# A nanobody against a DUF3421 protein, edit by edit

The binder covered a patch of strands and adjoining loops on the DUF3421 domain containing protein from Asbolus verrucosus, a surface mixing charged, polar and hydrophobic side chains.

Target sequence: MEVKVPGYGVSTINRLIKLLCTHEIARFSWMRTNAENFHADMINKHPVVGGYDHVENKGVMNIGRVMYQGILKIGNVAAYYSENVRLYFPHNDQEKNTRVYEVLIYDKSPLYLSKLV

Starting nanobody: EVQLVESGGGLVQPGGSLRLSCAASGSKIKLYDNAWYRQAPGKGRELVAGIDFKGNLKYADSVKGRFTISRDNAKNTLYLQMNSLRPEDTAVYYCAFNDDGGFDEDDFKYWGQGTLVTVSS

Here is the predicted structure of the unmutated complex.
Amino acid sequence: MEVKVPGYGVSTINRLIKLLCTHEIARFSWMRTNAENFHADMINKHPVVGGYDHVENKGVMNIGRVMYQGILKIGNVAAYYSENVRLYFPHNDQEKNTRVYEVLIYDKSPLYLSKLV
Amino acid sequence: EVQLVESGGGLVQPGGSLRLSCAASGSKIKLYDNAWYRQAPGKGRELVAGIDFKGNLKYADSVKGRFTISRDNAKNTLYLQMNSLRPEDTAVYYCAFNDDGGFDEDDFKYWGQGTLVTVSS
Repeated sequence: MEVKVPGYGVSTINRLIKLLCTHEIARFSWMRTNAENFHADMINKHPVVGGYDHVENKGVMNIGRVMYQGILKIGNVAAYYSENVRLYFPHNDQEKNTRVYEVLIYDKSPLYLSKLV
Repeated sequence: EVQLVESGGGLVQPGGSLRLSCAASGSKIKLYDNAWYRQAPGKGRELVAGIDFKGNLKYADSVKGRFTISRDNAKNTLYLQMNSLRPEDTAVYYCAFNDDGGFDEDDFKYWGQGTLVTVSS
């Protein structure tokens, strides 16, 4: 009945807590994307790593969110797929997925320089 | 914009067969969860068969063993093969595509206009 992917959900929440508590001037923002355009949309972007798929070492998962049935859901973007990159999130003790979502982006540029350009 | 057009409906005798087609345009069928729904006169719309983006299948109990959902990604077309048809299969059949994985009717955003299937002597 209950099988939890190591690092899924809990790791994502812990990373968000760390990001919110930093004194770093760097900016975090949510960027809308979809399963078919994820990799193209991420060119020259720095999506935040939310964890890794530990079962088969499949690769990096990013942090994403979606408004599902009026509730904001946080989950893992399966970026290790080359195409059809979906956001996976828990809902009522089941894993749901969605094609259109937002991904958490970290802006590495100096804050002062990003405002000048 | 995703557009769906059903075809293949008609009048058939009990025990007969029909194959419904749903031609999709504006996006690729494989990016979505796909389903057939039907609505009999005076009744609500109900799931008949679904195929998710990974290829997993779901059937209503009333059609298991008689109906087969399939898709042809090269033709961008969803199919419903209906065998051993019964009068209670009479309904307007709709194809539908869903962005949010699963087969909850309320999650489906893209619908065809429907095709009428009538099973009678």

Residues are numbered sequentially along each chain, without an antibody scheme. At the start, the binder's CDR1 lay against target E36, R86 and R99, its CDR2 touched R86, and its CDR3 ran along K96 to R99 and reached Y68. All structures and binding outcomes here were predicted by computer, and none was measured.

## Trial 1: D99->K

In CDR3, binder D99 formed a salt bridge with target R99, and their backbones shared a hydrogen bond. Reversing the charge weakened predicted binding, so aspartate stayed. The lysine variant could not be placed reliably on the target, but repulsion between neighbouring positive charges was a likely cause.

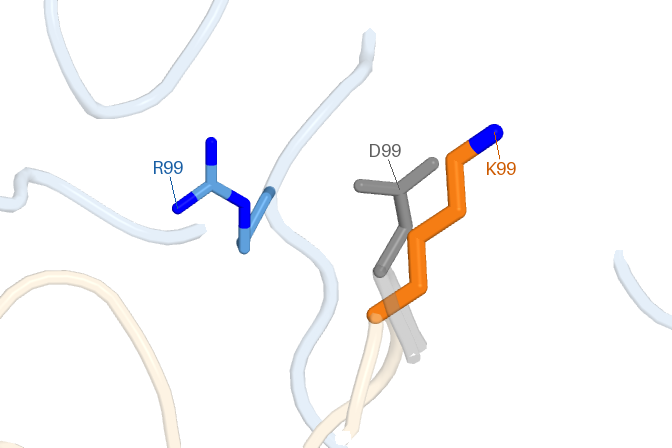
Binder D99->K beside target R99, with the old side chain gray, the new one orange and target residues blue. Each close-up shows one of several predicted models, with close polar atoms joined by dashes; the discussion ignores those that don't recur across predictions.

## Trial 2: G102->Q

This edit added a side chain to CDR3 at G102, which only grazed target K96. Predicted binding was weaker, and the edit was dropped. No dependable arrangement of the complex emerged. The loop may have needed glycine's small size or backbone freedom.

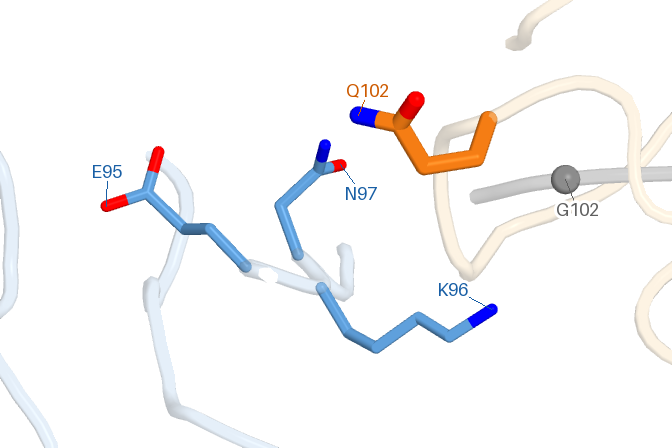
Binder G102->Q near target E95, K96 and N97.

## Trial 3: L31->Y

Binder L31, in CDR1, rested against target E36 and hydrogen-bonded through its backbone to R86. With tyrosine, predicted binding was much stronger, and this became the running best. Y31 kept those contacts and also packed against target N84. The larger, flat ring probably spanned the gap between target loops better than leucine could.

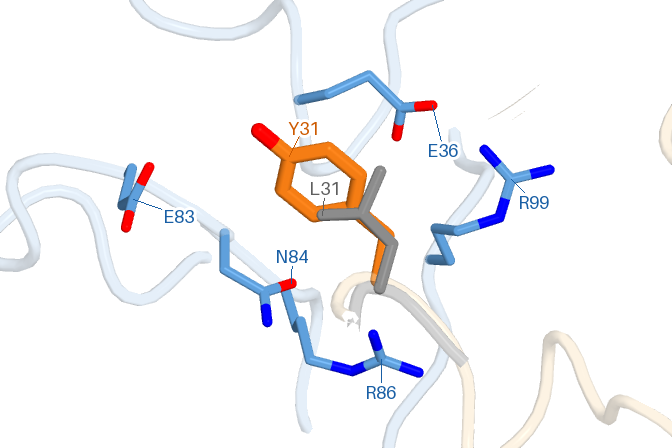
Binder L31->Y among target E36, E83, N84, R86 and R99.

## Trial 4: D99->T

Besides its salt bridge and backbone pairing with target R99, binder D99 now made backbone hydrogen bonds to target R86 and T98. Threonine made predicted binding much weaker and was not kept.

T99 preserved the backbone bonds to target T98 and R99 but lost the salt bridge and the R86 bond. Elsewhere, binder Y31 gained a backbone bond to target R99, and binder D107 lost a hydrogen bond to target Q69. Backbone pairing apparently could not make up for the missing negative charge.

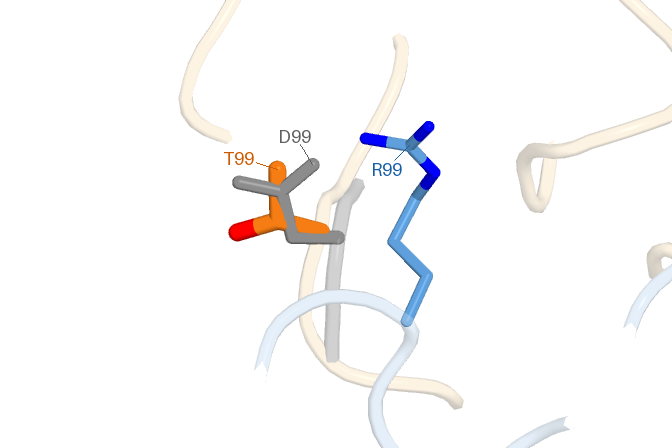
Binder D99->T next to target R99.

## Trial 5: F53->G

In CDR2, F53 lay against target R86, and this edit removed its side chain. Predicted binding fell sharply, so phenylalanine remained. The variant had no reliable bound position. Aromatic rings often stack well against arginine, and losing that surface probably mattered, although glycine could also have loosened the loop.

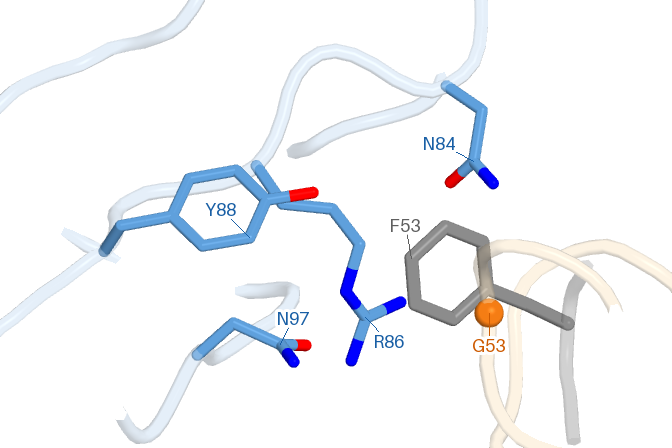
Binder F53->G with target N84, R86, Y88 and N97.

## Trial 6: D99->L

Leucine replaced binder D99, the salt-bridge partner of target R99, whose backbone also bonded to target R86, T98 and R99. The result was far weaker predicted binding, and the running best stood. The modelled complex was too uncertain to read contacts from. Leucine branches as aspartate does but is uncharged, suggesting that shape alone was insufficient.

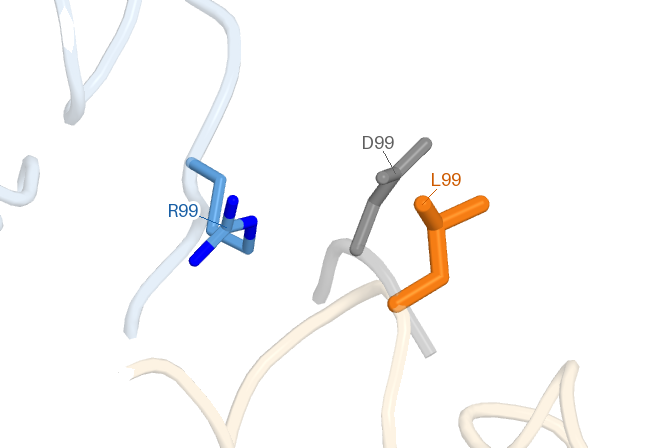
Binder D99->L beside target R99.

## Trial 7: Y31->W

Binder Y31 packed against target E36 and N84, with a backbone bond to R86. Enlarging it to tryptophan left predicted binding about the same, and tyrosine was retained. W31 made the same contacts, so either aromatic side chain seemed large enough to reach across this patch.

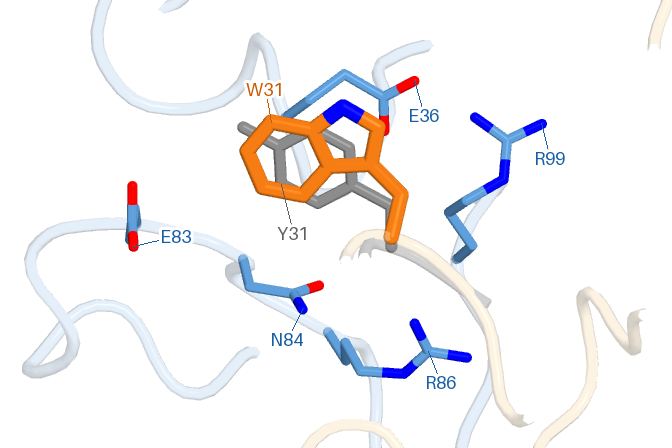
Binder Y31->W among target E36, E83, N84, R86 and R99.

## Trial 8: D100->F

In CDR3, D100 touched target Y68, hydrogen-bonded to T98 and made a backbone bond to K96. Phenylalanine strengthened predicted binding and joined Y31 in the running best.

F100 gave up those hydrogen bonds and nestled against target V66, Y68, F89 and T98. Binder D99 also gained packing against target R99, while binder D107 lost its bond to target Q69. Covering this largely hydrophobic patch with a ring probably outweighed the polar contacts surrendered.

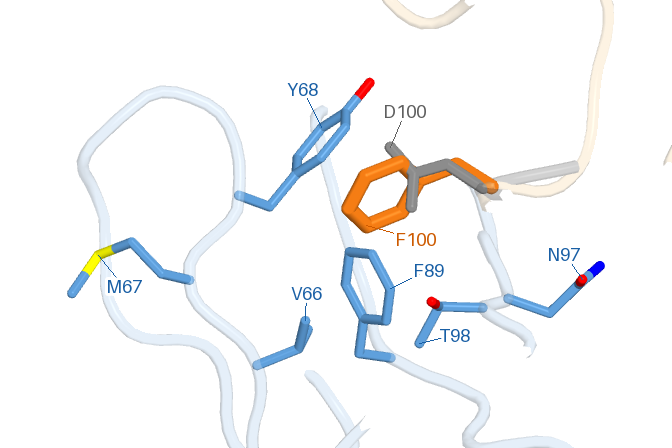
Binder D100->F with target V66, M67, Y68, F89, N97 and T98.

## Trial 9: D104->E

Binder D104, in CDR3, only brushed target Y68. Lengthening it to glutamate made no appreciable difference to predicted binding, and the edit was set aside. E104 found no consistent partner on the target, as might be expected at the edge of the interface.

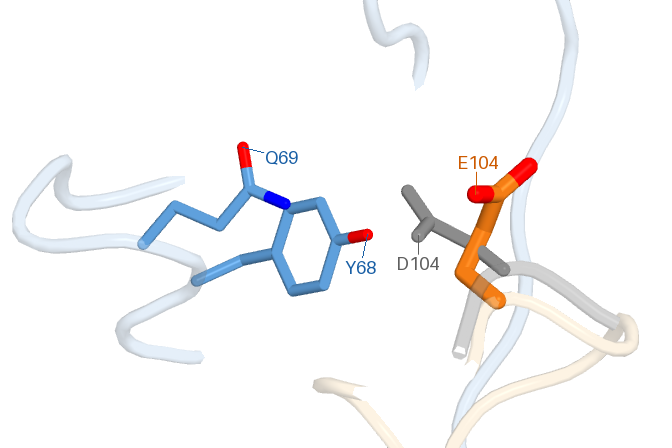
Binder D104->E near target Y68 and Q69.

## Trial 10: D99->K

The charge reversal was repeated with binder Y31 and F100 in place. Here D99 held target R99 through packing, a salt bridge and backbone pairing, and its backbone also bonded to target R86. Predicted binding was much weaker, so aspartate stayed.

K99 lost all of these and made only a backbone bond to target T98. A new salt bridge between binder D104 and target K96 did not compensate. As with threonine and leucine, the likely problem was leaving the arginine without its acidic partner, here with a like charge added.

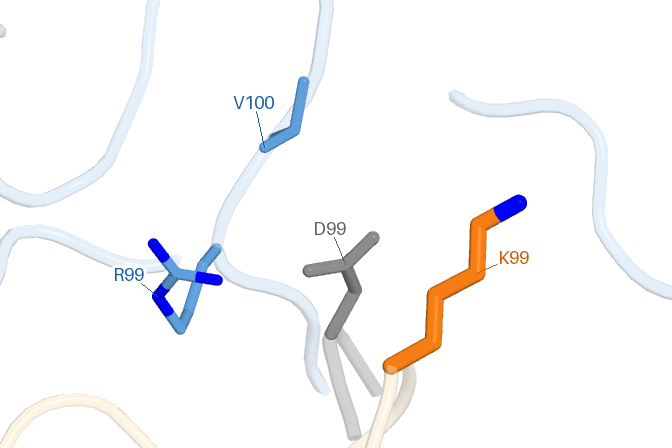
Binder D99->K beside target R99 and V100.

## Trial 11: D107->T

In CDR3, D107 packed against and hydrogen-bonded to target Y68 and formed a salt bridge with K96. Predicted binding was essentially unchanged with threonine, which was not adopted. T107 kept only the packing, and binder G101 lost its backbone bond to target K96. Binder D104 picked up a salt bridge to that lysine, perhaps offsetting the losses.

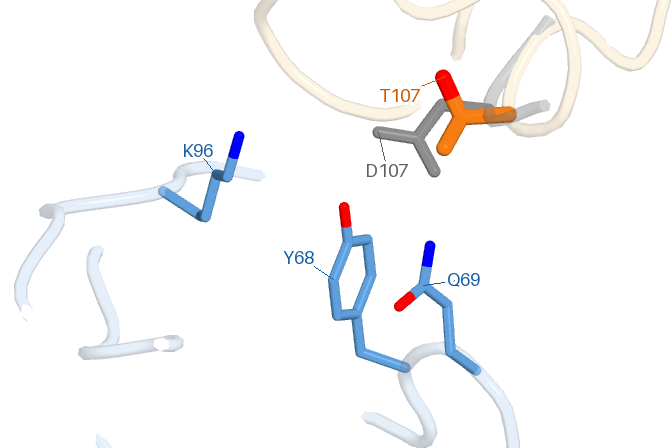
Binder D107->T with target Y68, Q69 and K96.

## Trial 12: F100->Y

This edit added a hydroxyl to binder F100, which sat against target V66, Y68, F89 and T98. Predicted binding held roughly level, and phenylalanine stayed. Y100 touched only target Y68 and T98, while binder D104 gained a salt bridge to target K96. Either that bridge balanced the lost packing, or a ring against Y68 and T98 supplied most of the benefit.

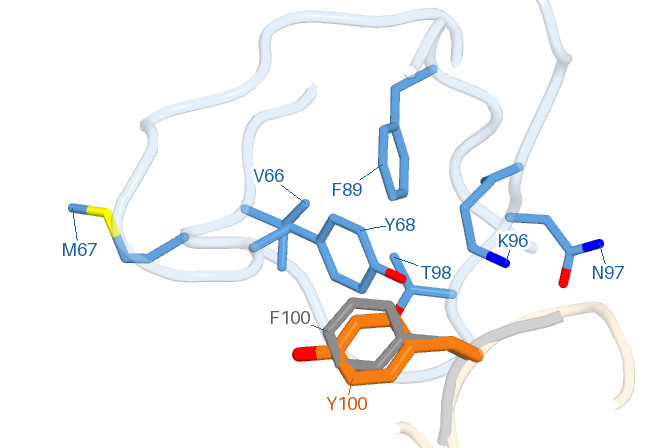
Binder F100->Y with target V66, M67, Y68, F89, K96, N97 and T98.

## Trial 13: Y32->R

Binder Y32, in CDR1, lay against target R99 and hydrogen-bonded to it. Arginine gave weaker predicted binding and was discarded. R32 still packed there but lost the hydrogen bond and brought positive charges close together, while binder D99 lost its packing against the same arginine. Both the missing contacts and repulsion plausibly contributed.

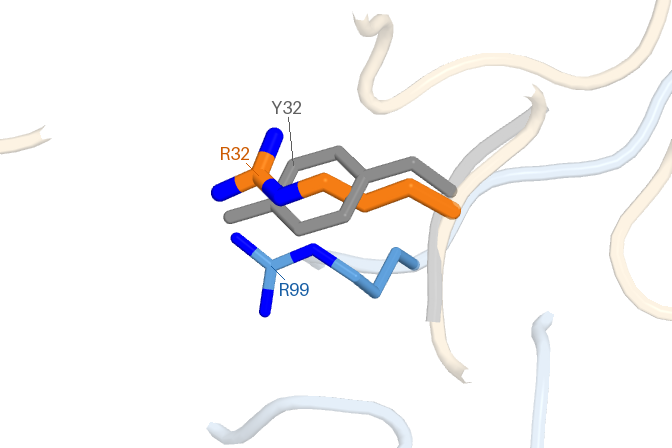
Binder Y32->R next to target R99.

## Trial 14: Y32->E

Glutamate next replaced binder Y32, with its packing and hydrogen bond to target R99. Predicted binding weakened greatly, leaving the running best as it was.

Despite its complementary charge, E32 hardly reached the arginine. Binder K30 also lost a salt bridge to target E83, and binder D99 lost its backbone bonds to target R86 and R99. Packing at position 32 may have helped seat the neighbouring loops, a job that charge alone could not do.

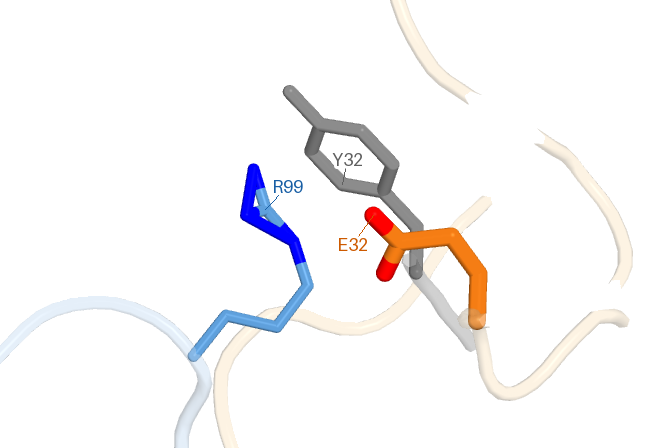
Binder Y32->E beside target R99.

## Trial 15: Y31->L

This edit restored the starting leucine in place of binder Y31, which touched target E36 and N84. Binding was predicted to be weaker, so tyrosine remained. L31 kept the packing against target E36 and the backbone bond to R86 but missed N84. Together with the tryptophan result, this supported the idea that an aromatic ring helped by reaching N84.

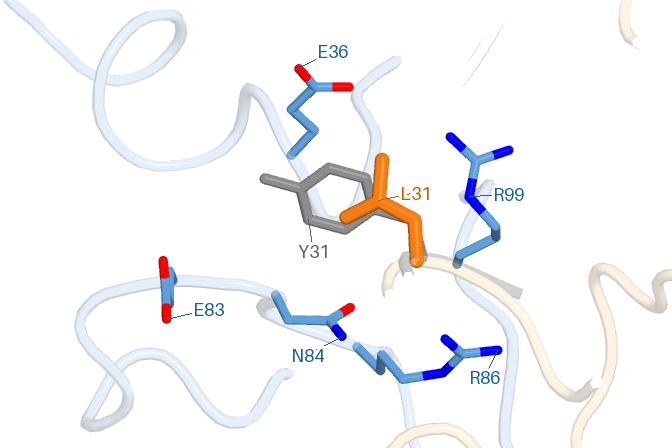
Binder Y31->L among target E36, E83, N84, R86 and R99.

## Trial 16: G102->Y

Binder G102, in glancing contact with target K96, was changed to tyrosine. Predicted binding dropped steeply, and glycine was kept. Y102 still only skimmed the lysine, while binder D99 gained a backbone bond to target T98 and binder D104 a salt bridge to target K96. These contacts did not explain the loss. Since glutamine also hurt, the loop's shape may have depended on glycine.

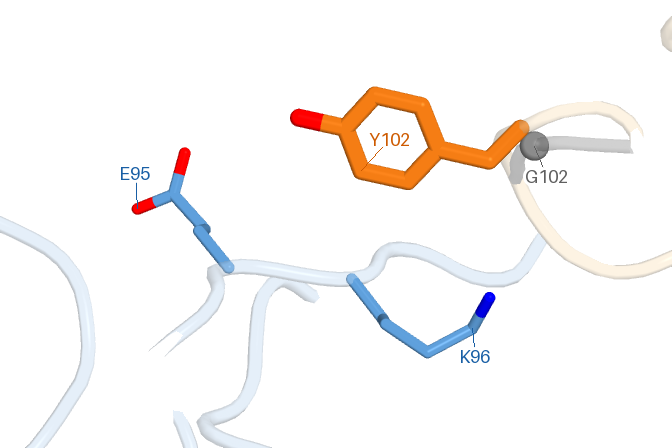
Binder G102->Y near target E95 and K96.

## Trial 17: Y32->M

Methionine took the place of binder Y32, whose side chain lay along target R99 in a hydrogen-bonded contact. This weakened predicted binding and was not carried forward. M32 preserved the packing without the hydrogen bond, and binder Y31 now touched the arginine too. Every replacement at position 32 lost that bond, suggesting that tyrosine was favored for combining a flat ring with a polar group.

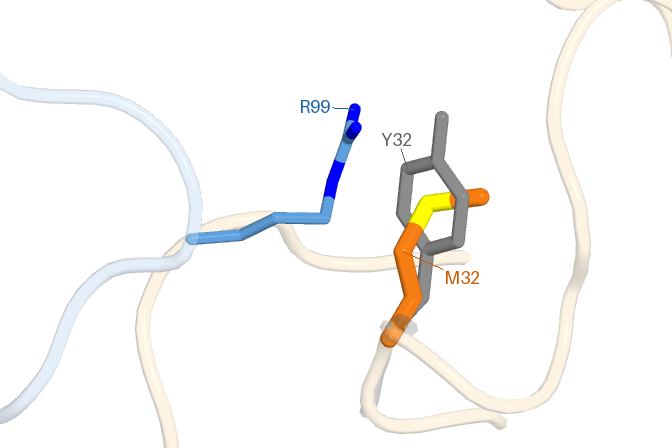
Binder Y32->M next to target R99.

## Trial 18: G101->N

In CDR3, G101 used its backbone to hydrogen-bond to target K96 and to the backbone of N97. With asparagine, predicted binding was stronger, and the edit entered the running best.

N101 kept those bonds, packed against both target residues and added a hydrogen bond to the N97 backbone. Binder D99 also gained a backbone bond to target T98. The short amide side chain probably reinforced the existing pairing between CDR3 and the target strand.

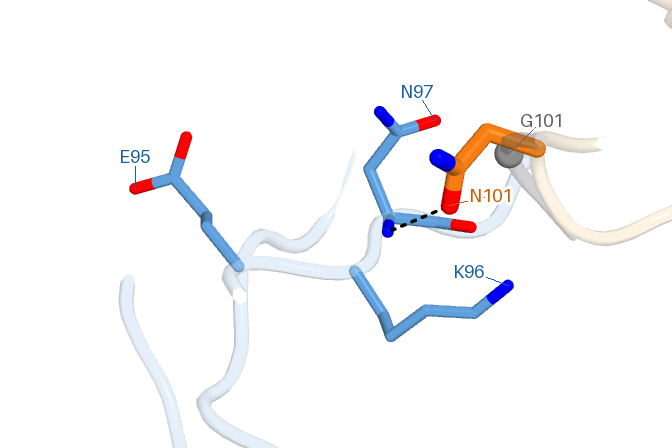
Binder G101->N with target E95, K96 and N97.

## What this target wants from a binder

The best design overall carried L31->Y, D100->F and G101->N. Its predicted binding was much stronger than that of the starting nanobody, and its interface was modelled with confidence.

Final nanobody: EVQLVESGGGLVQPGGSLRLSCAASGSKIKYYDNAWYRQAPGKGRELVAGIDFKGNLKYADSVKGRFTISRDNAKNTLYLQMNSLRPEDTAVYYCAFNDFNGFDEDDFKYWGQGTLVTVSS

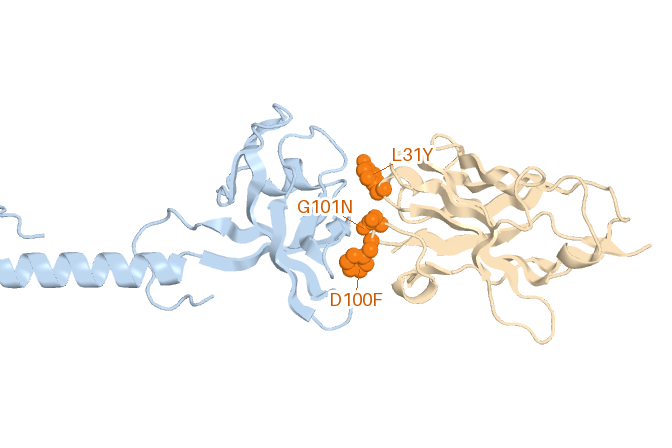
The whole final complex, with the target pale blue, the binder pale orange and the side chains that differ from the start as orange spheres.

The predictions favored a binder built around target R99, with aspartate at binder position 99 for the salt bridge and tyrosine at 32 for packing and hydrogen bonding. They also favored aromatic side chains nearby: tyrosine or tryptophan at 31 across target E36 and N84, phenylalanine at 53 against target R86, and phenylalanine or tyrosine at 100 over target Y68 and T98. At binder position 101, asparagine suited the target strand at K96 and N97. Binder positions 104 and 107 tolerated the one substitution tried at each.

The changes to avoid, by these predictions, were replacing the binder's acid at 99 with a neutral or positive residue, exchanging its Y32 for a charged or flexible side chain, removing its ring at 53, and adding bulk at G102, even though that glycine scarcely met the target.